Researcher: A phenylalanine on a beta strand, with two consecutive prolines nearby, marks this site on the MSP (major sperm protein) domain-containing protein of Ditylenchus destructor.

The target sequence is: MSLAVIPPAVEVAASGGVTTHRLFSLSAKRLAFKVKSTNNDHYSVNPVYGFIEPTQSAILEVTRLEGPPTKPPGDRLVIQYLEVGADVTDATELFKRGSPPHVKVALIATKKPPGRRY

The starting minibinder, of 91 residues, is: MSERERAKRIYLENLLRMIIEELRDYANNDKLIDSLVDLMEKIFKALGMTDEEIRAFIDEMEDKAEKIPDKSWRDAVKRFAKKLEERAESR

How do they meet?

Modeller: The structures are predictions, and every effect on binding comes from a calculated score rather than a measurement. On binder helix 1, Y11, L15 and M18 surround that phenylalanine, target F24, while I19, E22 and Y26 cover target I6 and P7. On helix 2, L32 meets target A9 and V10, L36 and L39 meet target P8, and I43 meets target A4 and L26. Each mutant is compared with its parent, the best design so far.

Researcher: What does L36M do?

Modeller: Predicted binding is weaker. The leucine rests against target P8, whereas the mutant cannot be placed reliably. A branched side chain may fit the proline ring better than flexible methionine.

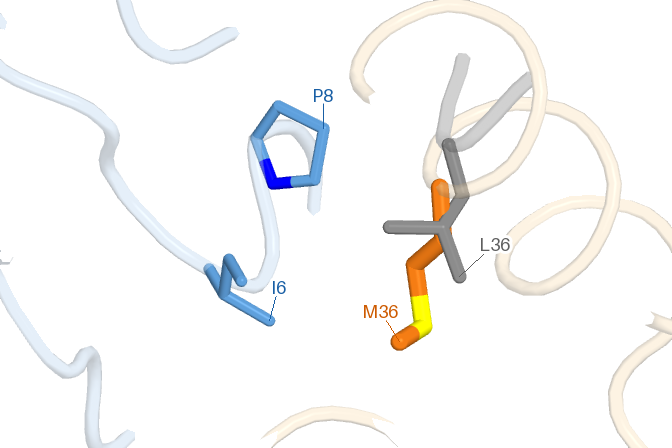
Binder swap L36M near target I6 and P8, with the old side chain gray, the new one orange and target residues blue. Each close-up shows one of several predicted models, with close polar atoms joined by dashes; a bond that most other predictions lack is treated as absent in the text.

Researcher: And E22Y, L36Q and I43T together?

Modeller: They bring a large predicted loss. The parent's residues cover target I6, P7, P8, A4 and L26, and the mutant has no dependable placement. Putting polar groups against this nonpolar surface could be costly, but no single swap can be blamed.

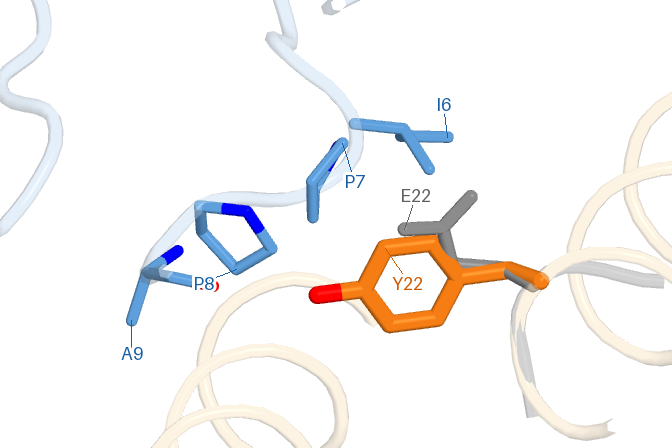
E22Y, with the mutant laid onto the parent's pose, beside target I6, P7, P8 and A9.

Researcher: What about N14K, on helix 1?

Modeller: Predicted affinity increases, and this becomes the parent. The asparagine has no lasting contact, while lysine lies against target F24. Its longer hydrocarbon stem probably helps cover the ring.

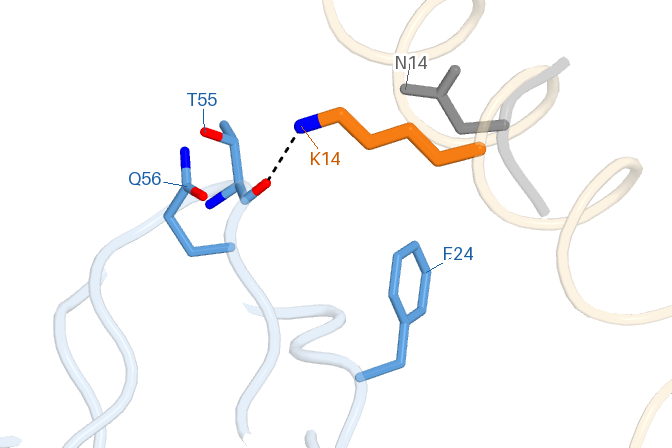
N14K with target F24, T55 and Q56.

Researcher: How does M18L fare, a turn further along?

Modeller: It is about level by the score, so the parent stays. Methionine touches target R22 and F24. Leucine keeps both and adds target I6, without a clear benefit.

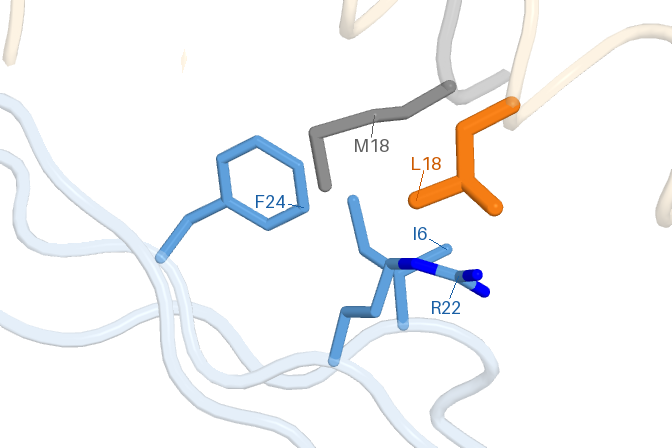
M18L with target I6, R22 and F24.

Researcher: What comes of Y11G, K14T and L15R?

Modeller: The calculation strongly disfavors them. Binder position 11 loses the contact with target T55 that it has in this parent, and T14 only grazes target F24. Position 15 trades F24 for a hydrogen bond to the backbone of target S25, and binder L39 gains target I6. Uncovering F24 is a plausible cause, though the swaps are not separated here.

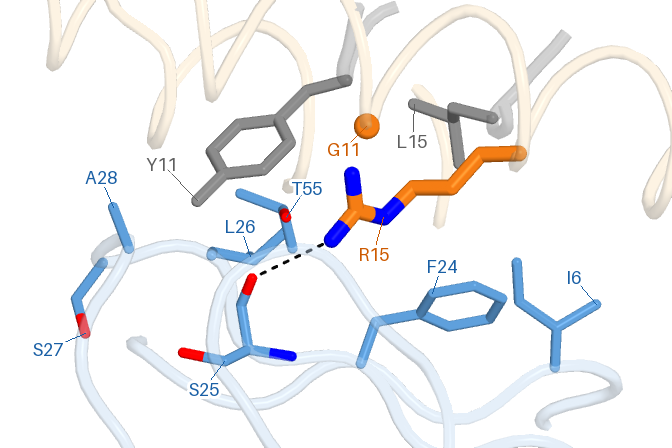
Y11G and L15R near target I6, F24, S25, L26 and T55.

Researcher: Does D70Y matter?

Modeller: Predicted binding is essentially unchanged. This binder loop position makes no sustained contact with the target as either aspartate or tyrosine.

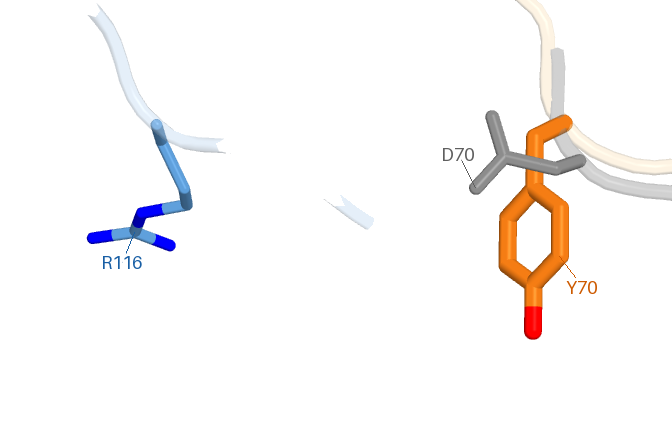
D70Y with target R116.

Researcher: And D70E?

Modeller: The score again hardly moves, and D70 stays. Glutamate keeps the charge and adds reach, but it does not engage the target either.

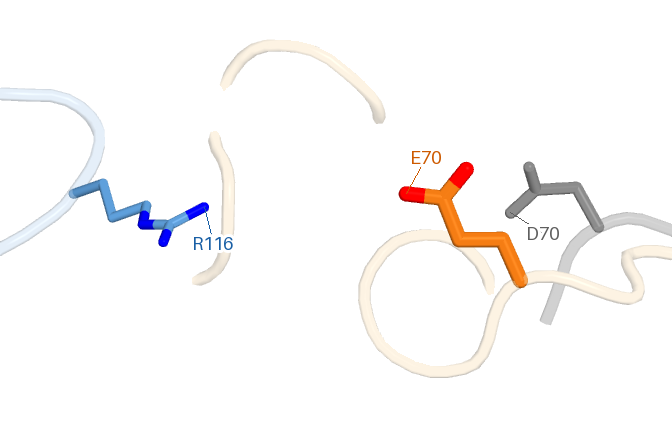
D70E with target R116.

Researcher: What happens with Y26Q, on helix 1?

Modeller: Predicted affinity decreases sharply. The tyrosine lies against target P7 and hydrogen bonds to the backbone of target A9. With glutamine, the binder's placement is uncertain. Aromatic rings pair well with proline, and glutamine probably cannot supply both that flat face and the hydrogen bond.

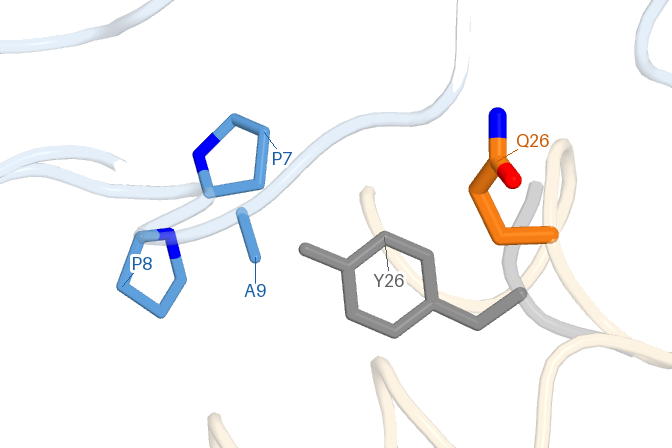
Y26Q, with the mutant laid onto the parent's pose, beside target P7, P8 and A9.

Researcher: How about L15V, N28M and I43T?

Modeller: That mutant is inferior by the score. Binder position 15 shifts from target F24 to I6, and loop position 28 stays out of contact. I43 sits against target A4 and L26, whereas threonine only brushes target M1 and L26. Target I6 also loses binder I19 and gains L39. Reduced nonpolar coverage may be responsible, but each swap's share is unknown.

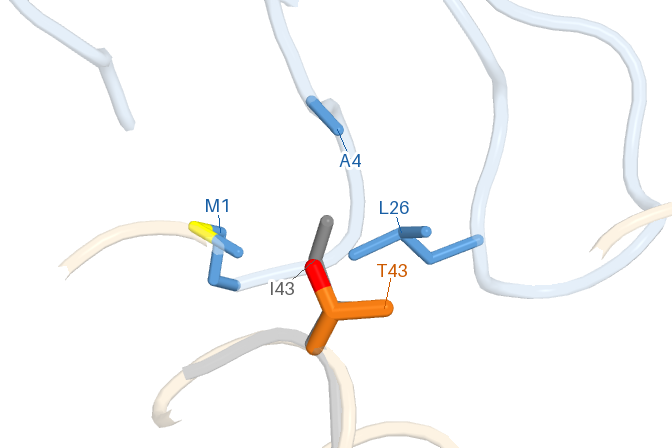
I43T with target M1, A4 and L26.

Researcher: What does L15R do alone?

Modeller: Predicted binding is much weaker. Arginine still touches target F24, as leucine does, but the binder sits differently. A long, charged side chain may be hard to accommodate in the original arrangement.

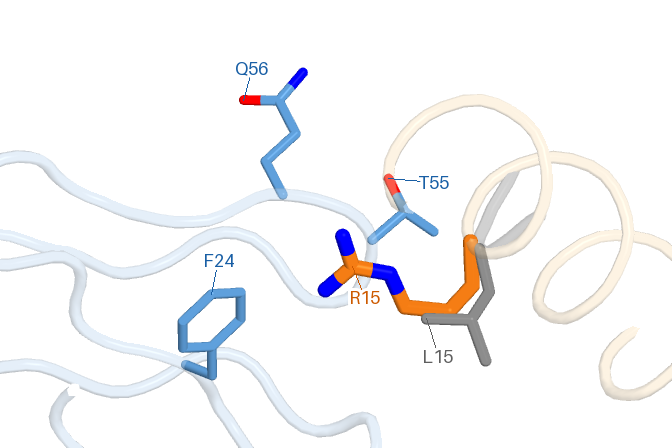
L15R, with the parent laid onto the new pose, near target F24, T55 and Q56.

Researcher: And A7I, R24K and L39H?

Modeller: They give a predicted gain, and all three are carried forward. On helix 1, I7 reaches target A28 and T55, which alanine does not, while position 24 loses a faint contact with target R116. On helix 2, H39 keeps leucine's contact with target P8, adds target M1, A4 and V5, and hydrogen bonds to the V5 backbone. Binder Y11 also gains a hydrogen bond to the backbone of target T55. Histidine may suit a spot offering both nonpolar surface and free backbone groups, but its effect is not isolated.

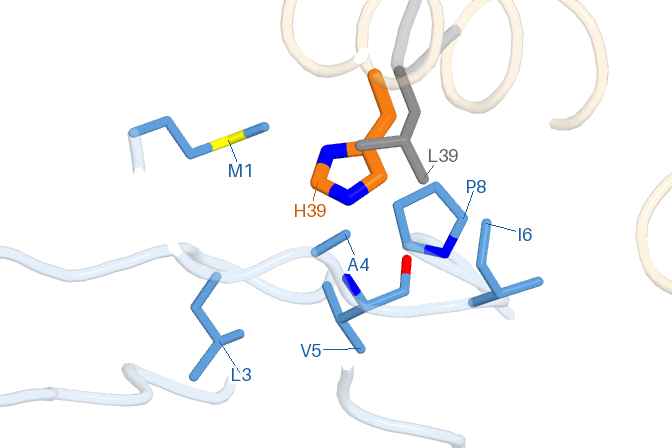
L39H with target M1, L3, A4, V5, I6 and P8.

Researcher: What follows from I7Y, D25E and L32I?

Modeller: Predicted affinity decreases. Y7 retains target A28 and T55, E25 picks up glancing contacts with target G115 and R116, and I32 keeps target A9 and V10 but loses target E11. The altered branching at binder position 32 might matter, though either other swap could contribute.

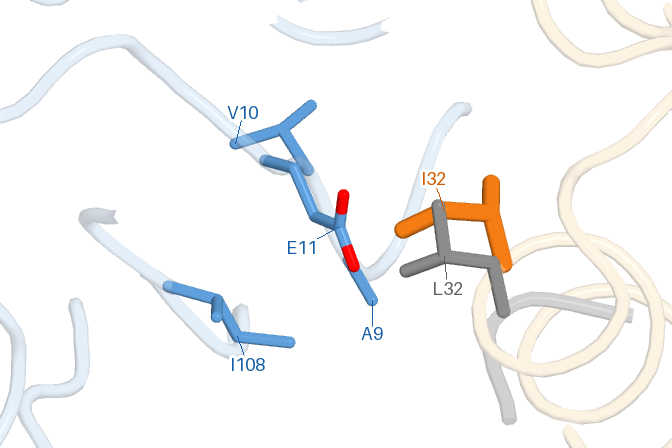
L32I with target A9, V10, E11 and I108.

Researcher: How does L15Y compare?

Modeller: It roughly ties with the parent and is not kept. Here leucine touches target I6, while tyrosine touches F24. Binder Y11 loses both its packing and its hydrogen bond with target T55, so the changes may offset each other.

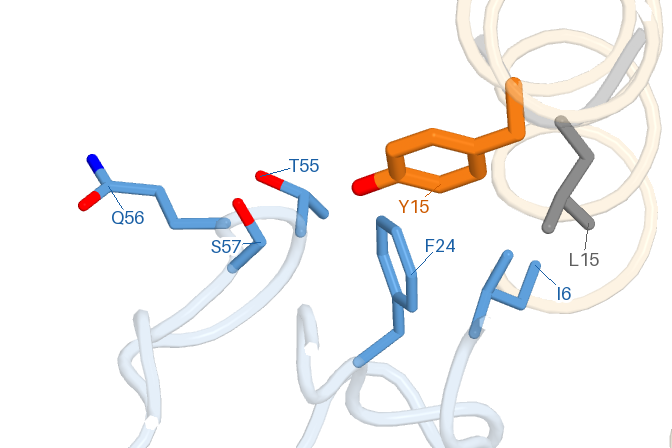
L15Y with target I6, F24, T55, Q56 and S57.

Researcher: What about K14E?

Modeller: It is far inferior by the score. In this parent the lysine hydrogen bonds to the backbone of target T55. Glutamate holds no contact, and the binder changes pose. It cannot donate a hydrogen bond to a backbone carbonyl as lysine can, which may explain the loss.

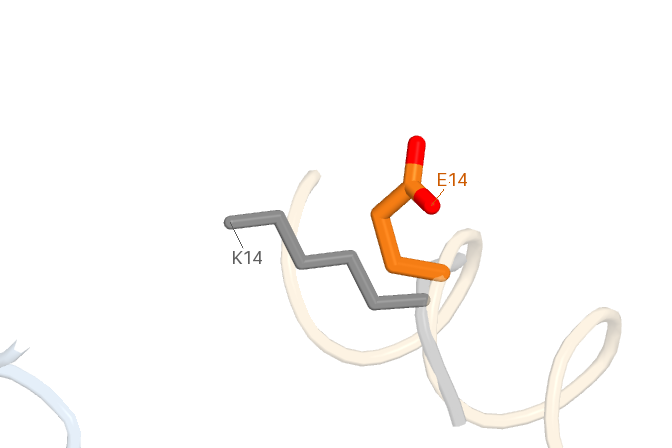
K14E, with the parent laid onto the new pose.

Researcher: And M18L on the present parent?

Modeller: Predicted binding is stronger, and the swap is adopted. Both side chains touch target I6, R22 and F24, but binder L15 now regains F24. Since the same swap is neutral in the earlier parent, its value seems to depend on the surrounding residues.

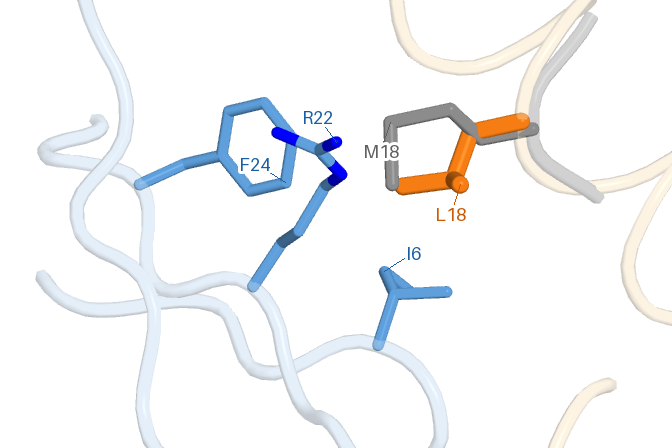
M18L beside target I6, R22 and F24.

Researcher: What does Y11S do?

Modeller: The calculation favors it, making this the parent. Tyrosine contacts target F24, S25, L26 and T55, with hydrogen bonds to the S25 and T55 backbones, while serine merely skims S25. Elsewhere, binder E22 gains target I6, and binder I43 and A46 gain target M1. A smaller residue may let the helices settle differently. Glycine is smaller still, but it destabilizes helices, and its mutant includes L15R, which is strongly disfavored alone.

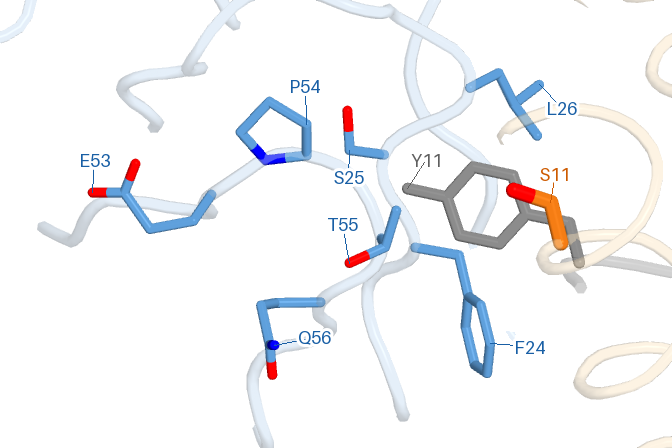
Y11S near target F24, S25, L26 and T55.

Researcher: And M49A?

Modeller: It is superior by the score and is kept. Neither residue at this binder loop position has a persistent target contact, so the contacts do not explain the result.

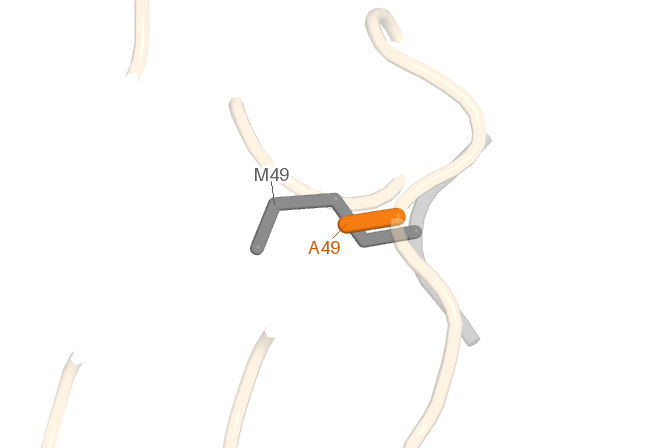
The binder swap M49A.

Researcher: Which design is best overall?

Modeller: The one carrying A7I, Y11S, N14K, M18L, R24K, L39H and M49A. Its predicted binding is much stronger than the starting design's, and its interface is modelled with confidence.

Its sequence is: MSERERIKRISLEKLLRLIIEELKDYANNDKLIDSLVDHMEKIFKALGATDEEIRAFIDEMEDKAEKIPDKSWRDAVKRFAKKLEERAESR

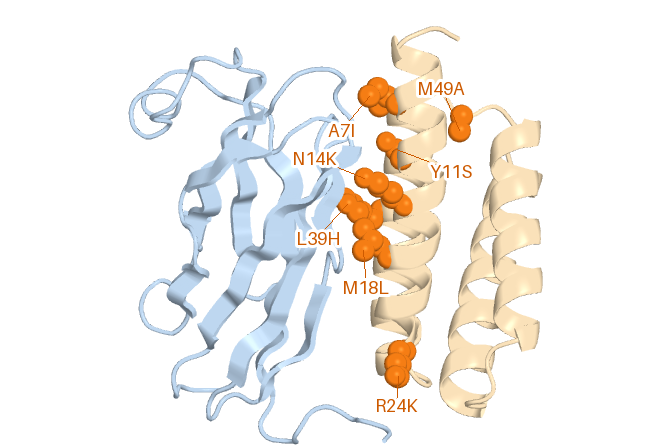
The final complex, with the target pale blue, the binder pale orange and side chains that differ from the start as orange spheres.

Researcher: What does this target want from a binder?

Modeller: The predictions favor nonpolar cover over target F24 and I6, supplied by binder L15, L18 and I19, with tyrosine tolerated at 15. They favor lysine at binder position 14, which reaches both target F24 and the T55 backbone, and serine over tyrosine at 11, at least alongside the other swaps.

Near the target's prolines, they prefer leucine to methionine at binder position 36 and tyrosine to glutamine at 26, although Y26 is not among the final design's steady contacts. Binder H39, bonded to the target V5 backbone, and I7, against target A28 and T55, are supported only as a group with R24K. Binder L32 and I43 extend the nonpolar surface, and N29 hydrogen bonds to target E11.

The calculations argue most clearly against arginine at binder position 15, glutamate at 14 and glutamine at 26. Polar residues at 36 and 43 are disfavored too, though only in combination with other swaps. In the binder's loops, the swaps at 70 make little difference, while alanine at 49 is favored for no evident reason.